# Substitutions in a nanobody against bacterial thioredoxin

The nanobody covered a largely nonpolar patch of bacterial thioredoxin, made of several loops and the helices beside them. The patch offered an exposed tryptophan, methionines, prolines and aliphatic side chains to pack against, with backbone groups and a serine available for hydrogen bonds. All structures and binding outcomes described here were computed, not measured.

Target sequence: MAVTNVTDADFANETNEGLVLADLGAPWCGPCKMIAPVLEELDAEMSGKAKIVKLDVDQNPETAQEYGVMSIPTLLFFKDGELVDKKVGFKSREELAETLNQHQ

Starting nanobody sequence: QWQLVESGGGLVQAGGSLRLSCTASGFTLSNYDMGWYRQTAGNEREWVAFIYRDGTTFYADSVKGRFTISRDNAKNTVYLQMNSLKPEDTAVYYCATADPSRGFRPSWGQGTPVTVSS

Computed backbone of the complex, before any changes:
């Protein structure tokens, strides 16, 4: 239903199966706040097709380090546990949906 | 030691313009994403504008079309050009950057006060 919060501890388990979009951001980050409602709409649109998760890099720095994240928000796209795409910065719902549909 | 120093604030009539500066020392500003924020008494800091290291910019809706963030790498400085100022823009303005190697926690400057009179 809603975009699920994940942590460094459960990130691998939450991205290991199916098509997953992971939003790495922080609460102080303005563009991260702009993309939040976009991801909620996308989550509803993609129900049953993809899972969207969110990780707060302030509280969970290990995942950002692992994937070499230098700017936020960063959107990581996983298919069955494999990183298949990465986008940095604000993106429109249409662009994100297109990217998810390409990796179905 | 990372330091950010804001300057350029002051008193201005509604409809006027100001340019704020944020000069970095102790690090190379072009290697980091930078933001401008503002704060009124008793409230949390409000995001205003952001510039990524690749030059891409974003603005809060309340300032879009009136404010412009820019960067001068040779001067290690980020600017906020504020046009068509309104009394609602009255605040202390801060610049900030985050270090990804330290969990993206912001480093803040001291702030520069801006007052827009009606």
């Amino acid at each position: 239903m809603a975009v699920t919060n994940v942590t460094d501890a459960d990130f691998a388990n939450e991205t290991n199966e199916g098509l997953v979009l992971a939003d790495l951001g922080a609460p102080w980050c303005g563009p991260c706040k702009m993309i939040a409602p976009v991801l909620e709409e996308l989550d509803a649109e993609m129900s049953g097709k993809a899972k969207i998760v969110k990780l707060d890099v302030d509280q969970n720095p290990e995942t950002a380090q692992e994937y070499g994240v230098m700017s936020i928000p960063t959107l990581l796209f996983f298919k069955d546990g494999e990183l298949v795409d990465k986008k940095v910065g604000f993106k429109s719902r249409e662009e994100l949906a297109e990217t998810l549909n390409q990796h179905q | 030691q990372w330091q950010l120093v804001e300057s350029g604030g002051g008193l201005v009539q509604a409809g006027g313009s100001l340019r704020l500066s944020c000069t970095a020392s102790g690090f190379t500003l072009s290697n980091y994403d930078m933001g401008w924020y503002r704060q009124t008494a008793g409230n949390e800091r409000e995001w205003v504008a952001f510039i990524y290291r690749d030059g891409t910019t974003f603005y809060a809706d309340s300032v879009k079309g009136r404010f412009t963030i820019s960067r001068d790498n040779a001067k290690n400085t980020v600017y906020l050009q504020m046009n068509s100022l309104k009394p609602e823009d009255t605040a202390v303005y801060y610049c900030a950057t985050a270090d990804p190697s330290r969990g993206f926690r912001p480093s803040w400057g001291q702030g520069t006060p801006v007052t827009v009179s009606s």

Residues are numbered sequentially along each chain, not by an antibody scheme. In the starting model, the nanobody's CDR3 lay over target W28, V57 and the loop from V69 to I72. CDR1 and CDR2 also met that loop, and CDR2 extended to target P31, M34, G89 and F90. From the nanobody framework, Y37 hydrogen-bonded to the backbone of target W28, and W47 rested on target G30, P31 and M34. Every substitution was in the nanobody, and each mutant was built on, and compared with, the best design so far.

1. G103R replaced a CDR3 glycine that only grazed target V57, D58 and P61. It was predicted to be neutral and was not kept. The arginine lay against target D58 and P61 and hydrogen-bonded to the D58 backbone. Nanobody R105 also settled against D58, while nanobody A98 left target W28, so the added contacts may have been offset.

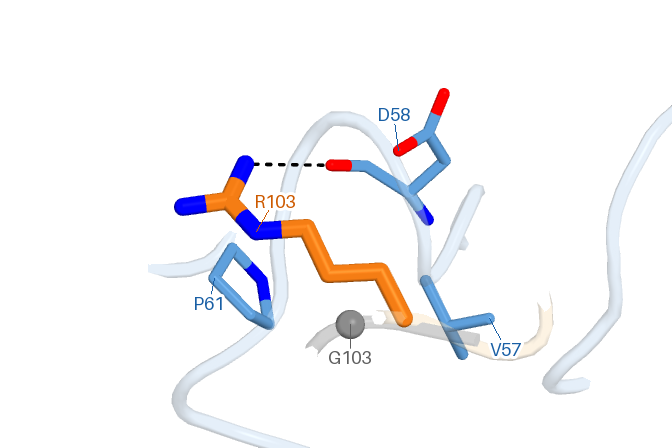
G103R beside target V57, D58 and P61, with the old side chain in gray, the new one in orange and target residues in blue. Each close-up shows one of several predicted models, with close polar atoms joined by dashes; the description keeps to bonds found in a majority of the models.

2. Y52S/P100L/R105Y changed a CDR2 tyrosine that touched target S71, I72 and G89 and hydrogen-bonded to the I72 backbone. In CDR3, P100 had rested on target M70 and R105 had brushed target D58. Predicted affinity was lower. L100 spread across target V69 to I72 and Y105 met D58, but S52 made no lasting contact, and nanobody F104 lost target V69 and M70. Either loss could have outweighed the new packing.

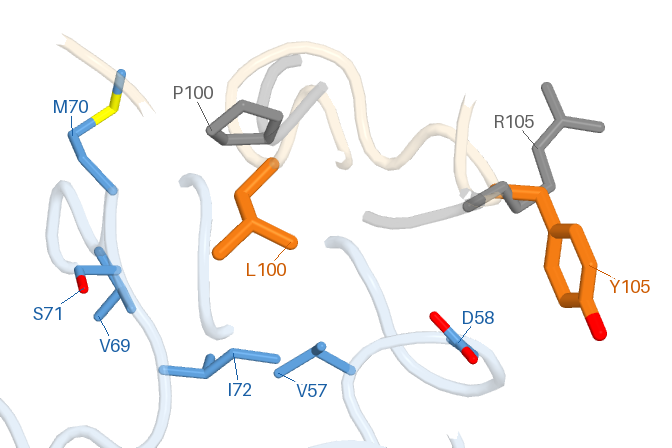
P100L and R105Y with target V57, D58 and V69 to I72.

3. Y52R changed only that tyrosine, with its packing and its hydrogen bond to the backbone of target I72. The mutant was predicted to be deleterious. The arginine bonded to target S71 and touched V88. Nanobody D33 picked up a bond to the I72 backbone and F50 reached target W28, but R53 stopped packing against target M70. These rearrangements apparently could not replace the tyrosine's fit along the loop.

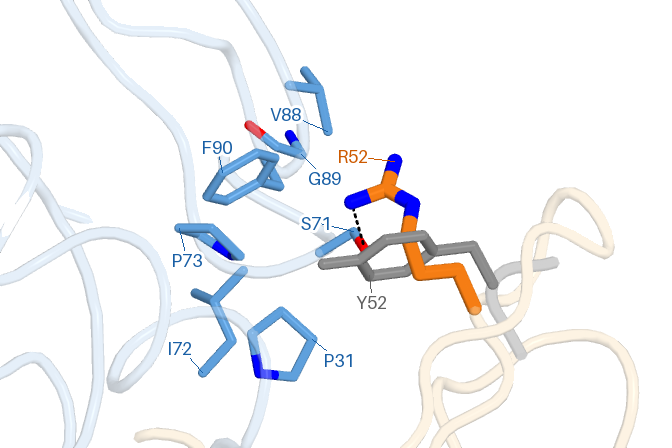
Y52R among target S71, I72, V88 and G89.

4. D33Y put an aromatic ring in place of a CDR1 aspartate that touched and hydrogen-bonded to target S71. The result was a predicted loss. The complex could not be modelled reliably, so there were no new contacts to interpret, though tyrosine may have been too large for the site.

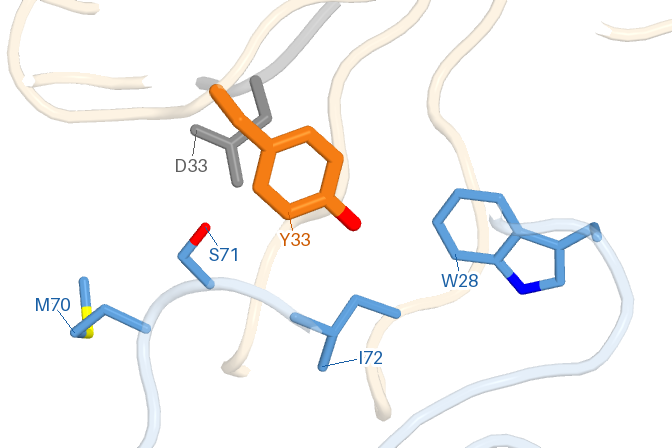
D33Y with target W28, M70, S71 and I72.

5. F58L exchanged a CDR2 phenylalanine lying on target P31, M34 and F90 for leucine. It was predicted to be harmless, but offered no advantage and was not kept. Leucine reached the same residues, suggesting that this nonpolar packing did not require a ring.

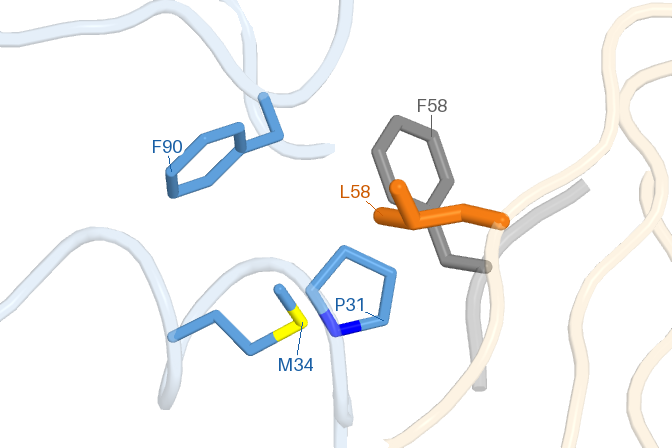
F58L next to target P31, M34 and F90.

6. D33T/Y59I/P106I altered all three CDRs. D33 had bonded to target S71, Y59 had skimmed target M34, and P106 had rested on target W28. The combination was predicted to be harmful, leaving the starting nanobody as the best design so far. No dependable binding arrangement emerged, and the loss could not be assigned to any one substitution.

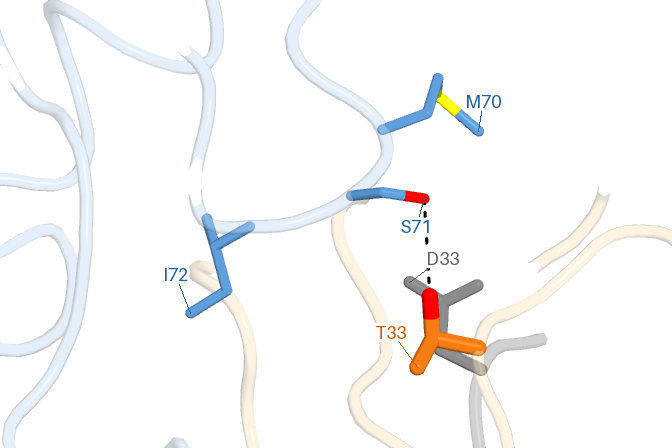
D33T near target M70, S71 and I72.

7. P106V replaced the CDR3 proline that sat against target W28. It brought a large predicted gain, and this mutant became the best design so far. Valine still touched W28, while nanobody Y52 lost target G89 and the backbone of nanobody F104 lost its hydrogen bond to W28. The contacts did not explain the gain. Possibly, removing proline's backbone constraint let CDR3 settle more comfortably.

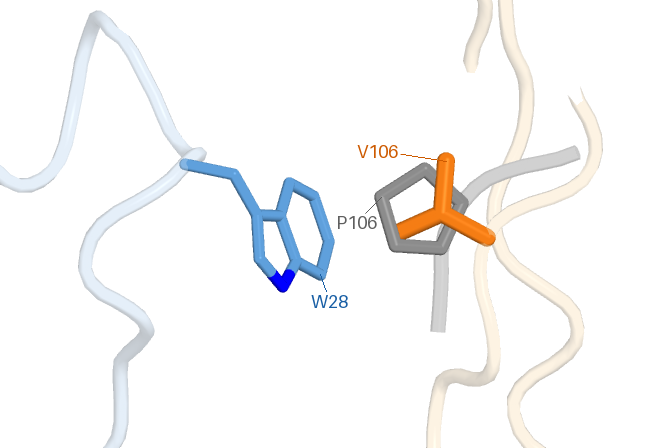
P106V beside target W28.

8. F104L shrank a CDR3 phenylalanine that nestled among target W28, V57, V69, M70 and I72. Predicted affinity was far lower. Leucine retained only V57, and nanobody Y52 no longer packed against target I72. The broad ring probably spanned a hydrophobic hollow that leucine could not fill.

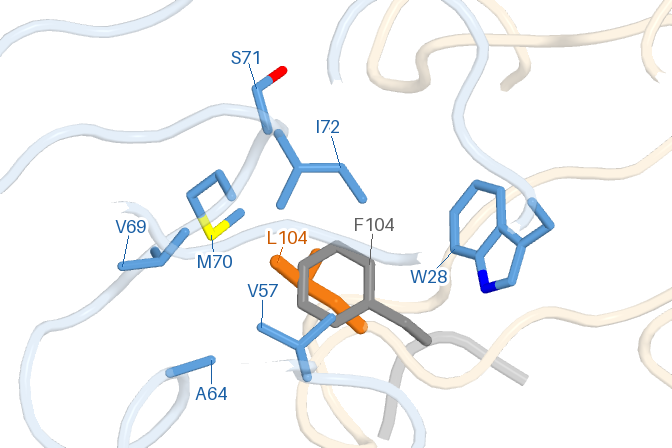
F104L among target W28, V57, V69, M70 and I72.

9. Y52E/G103P/F104Y changed CDR2 and CDR3 together. Y52 had touched target P31, S71 and I72 and bonded to the I72 backbone, G103 had grazed target V57, D58 and P61, and F104 had occupied the hydrophobic hollow. The mutant was predicted to be strongly deleterious and gave no trustworthy model of the complex. A charge near nonpolar residues, a stiffened loop or a buried hydroxyl could each have contributed.

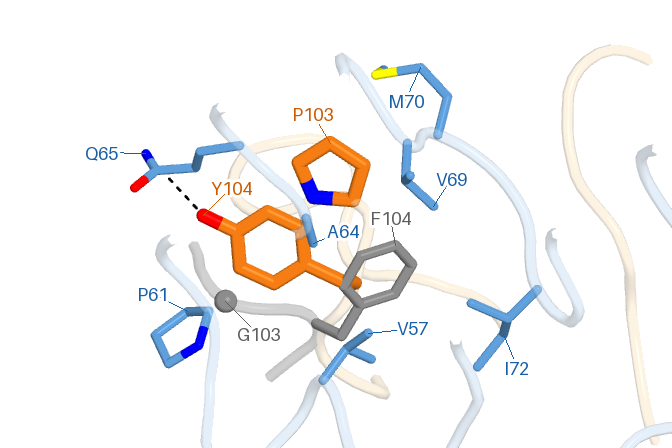
F104Y and G103P with target V57, P61, V69, M70 and I72.

10. G103V added a branched side chain where CDR3 passed lightly over target V57, D58 and P61. This was predicted to be harmful. Valine did pack against P61, so the contacts gave no clear cause. Since arginine had been tolerated here, branching close to the backbone may have mattered more than size.

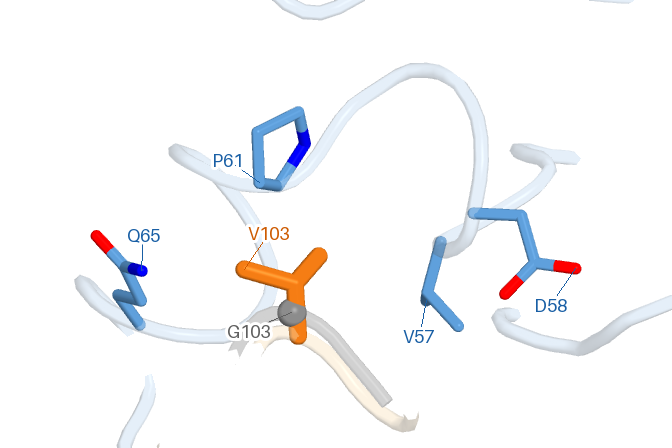
G103V near target V57, D58, P61 and Q65.

11. L29F/F58Y/A98S changed a CDR1 leucine with no stable target contact, the CDR2 phenylalanine on target P31, M34 and F90, and a CDR3 alanine on target W28. Predicted affinity was higher, and all three substitutions were carried forward with P106V. Y58 kept P31 and F90, gave up M34 and hydrogen-bonded to the F90 backbone. F29 stayed off the target, S98 remained on W28, and nanobody F50 gained target W28 and C29. The new bond was a plausible cause, although this mutant alone could not establish that.

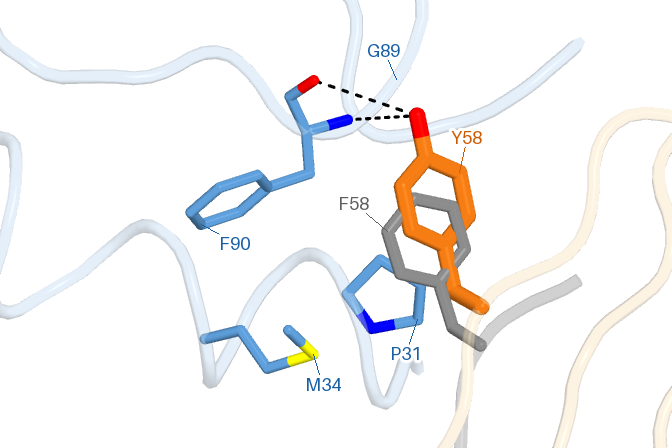
F58Y with target P31, M34, G89 and F90.

12. D33E/R53K/S98V altered the aspartate bonded to target S71, the serine on target W28, and a CDR2 arginine that lay along target M70 and bonded to its backbone. A large predicted loss followed. E33 still bonded to S71 and V98 still touched W28, but K53 had no lasting contact. Losing M70 was the most visible change, yet the extra bulk at 33 or 98 could equally have strained the fit.

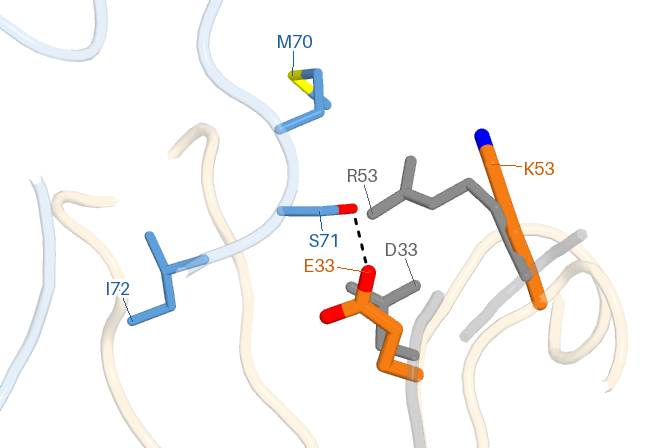
D33E and R53K beside target M70, S71 and I72.

13. Y52H/R53Q/G103D replaced the CDR2 residues bonded to the backbones of target I72 and M70, along with the CDR3 glycine near target P61. It was predicted to be very harmful. H52 kept the I72 bond without the tyrosine's packing, Q53 bonded to target S71 instead of M70, and D103 touched target P61 and bonded to Q65. Nanobody F104 gained target A64 but lost M70. The new polar contacts seemingly did not repay the lost packing, though no substitution was isolated.

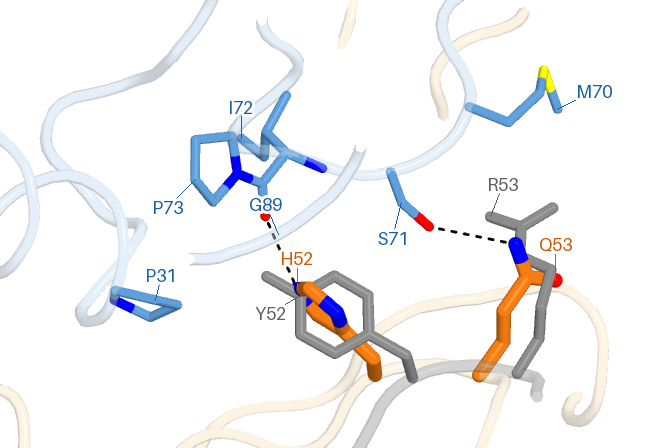
Y52H and R53Q with target M70, S71, I72 and G89.

14. Y58F removed the hydroxyl from the CDR2 tyrosine that touched target P31 and F90 and bonded to the F90 backbone. Predicted affinity fell, so tyrosine stayed. Phenylalanine regained target M34 but could not form the bond. Because nanobody F29 and S98 were unchanged, this reversal isolated a predicted benefit from Y58, most likely through that hydrogen bond.

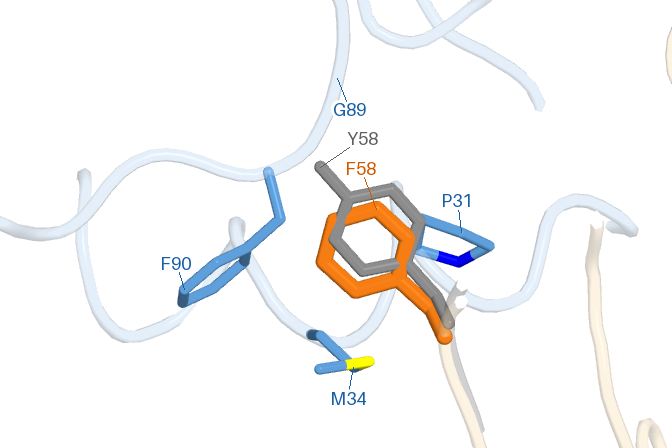
Y58F next to target P31, M34, G89 and F90.

15. D33Y again replaced the CDR1 aspartate bonded to target S71, now in the design carrying L29F/F58Y/A98S/P106V. It was predicted to be strongly deleterious. The tyrosine pressed against target W28 and S71 without the hydrogen bond. Nanobody R53 lost its hold on target M70, and F104 picked up target A64. The ring probably disturbed its neighbours as well as removing a polar contact.

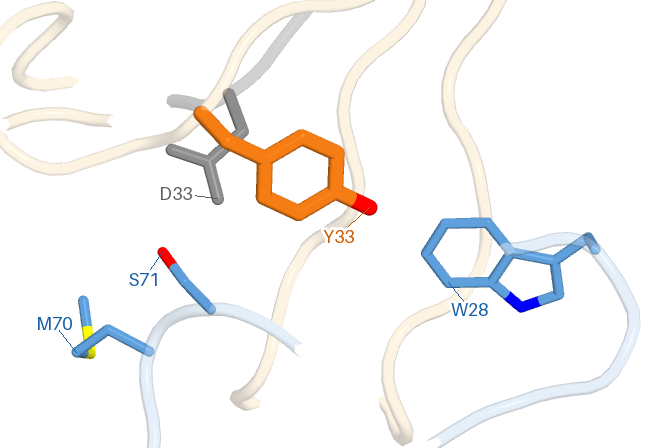
D33Y beside target W28, M70 and S71.

16. F104M put a flexible nonpolar chain in place of the CDR3 ring among target W28, V57, V69, M70 and I72. The predicted loss was large. Methionine reached V57 and the loop from V69 to I72 but missed W28, and nanobody F50 lost target W28 and C29. Leucine had also missed W28, which suggested that the hollow favored a flat, rigid ring able to meet the tryptophan.

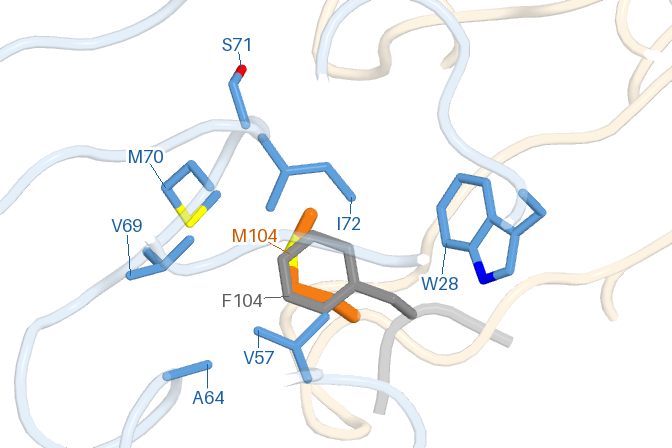
F104M among target W28, V57 and V69 to I72.

17. F50L shortened a CDR2 phenylalanine that lay against target W28, C29 and P31. It was predicted to be beneficial and joined the best design so far. Leucine kept only P31, while nanobody Y52 gained target V88 and G89. The smaller side chain may have let CDR2 seat better against that part of the target, despite touching less itself.

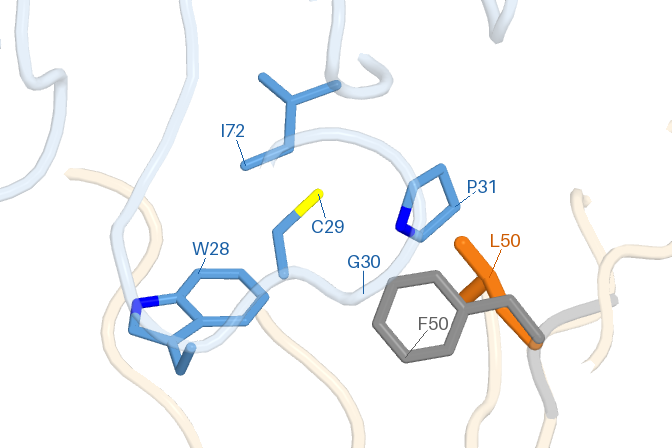
F50L with target W28, C29, G30, P31 and I72.

18. R53Y replaced the CDR2 arginine that rested on target M70 and bonded to its backbone. Predicted affinity was about the same, and arginine was retained. The tyrosine merely brushed target S71, so the arginine's M70 contacts appeared dispensable here. That was a reason not to blame position 53 alone for mutants 12 and 13.

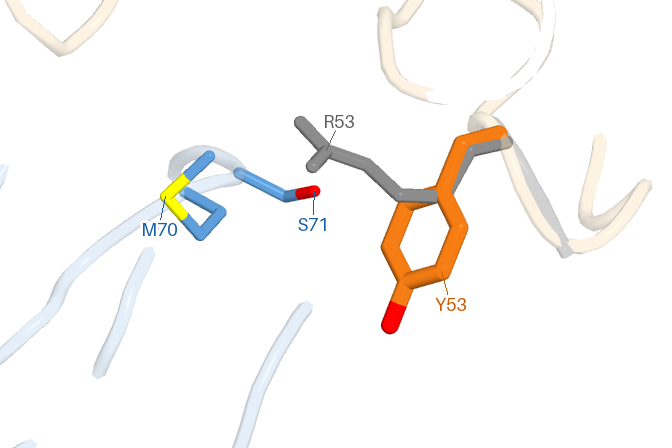
R53Y near target M70 and S71.

19. D33L swapped the CDR1 aspartate bonded to target S71 for a nonpolar residue of similar shape. It was predicted to be very harmful. Leucine touched target W28 instead of S71, and nanobody Y52 traded its packing on target V88 and G89 for I72. Together with the other replacements at 33, this pointed to a preference for a short, polar side chain like aspartate's.

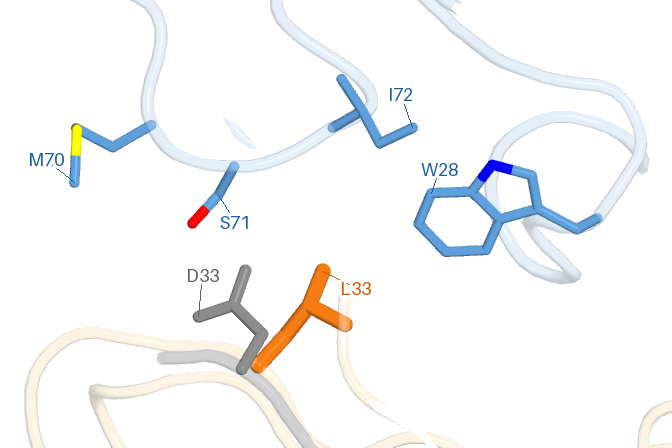
D33L with target W28, M70, S71 and I72.

The best design overall was mutant 17, which carried L29F/F50L/F58Y/A98S/P106V. Its predicted affinity was far higher than that of the starting nanobody, and its interface was modelled with confidence.

Final nanobody sequence: QWQLVESGGGLVQAGGSLRLSCTASGFTFSNYDMGWYRQTAGNEREWVALIYRDGTTYYADSVKGRFTISRDNAKNTVYLQMNSLKPEDTAVYYCATSDPSRGFRVSWGQGTPVTVSS

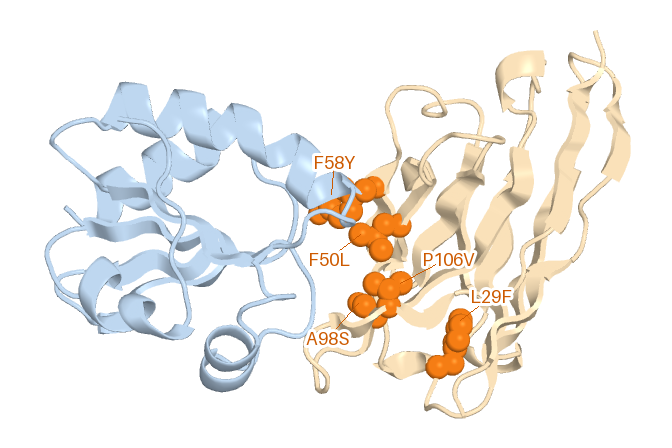
The whole final complex, with the target in pale blue, the nanobody in pale orange and the side chains that differ from the start as orange spheres.

On this thioredoxin surface, the predictions favored close nonpolar packing supported by well-placed hydrogen bonds. Three nanobody positions appeared to carry the interface: phenylalanine at 104, in the hollow formed by target W28, V57, V69, M70 and I72; tyrosine at 52, lying along target S71 and bonded to the I72 backbone; and aspartate at 33, bonded to target S71. Framework Y37 and W47 also contacted the target in the starting and final designs, but were never varied.

Around that core, the predictions preferred valine to proline at nanobody position 106, against target W28, and leucine to phenylalanine at 50, against target P31. At 58 they favored tyrosine, whose hydroxyl could reach the backbone of target F90. Nanobody F29 and S98 were never tested alone, so their value remained unknown, and position 53 accepted tyrosine without a predicted cost.

The predictions argued against nonaromatic replacements at nanobody position 104, bulky or nonpolar residues at 33, arginine in place of tyrosine at 52, and valine at 103. They also gave no support to adding contacts for their own sake: new ones at 103 brought no predicted gain, whereas a smaller side chain at 50 did.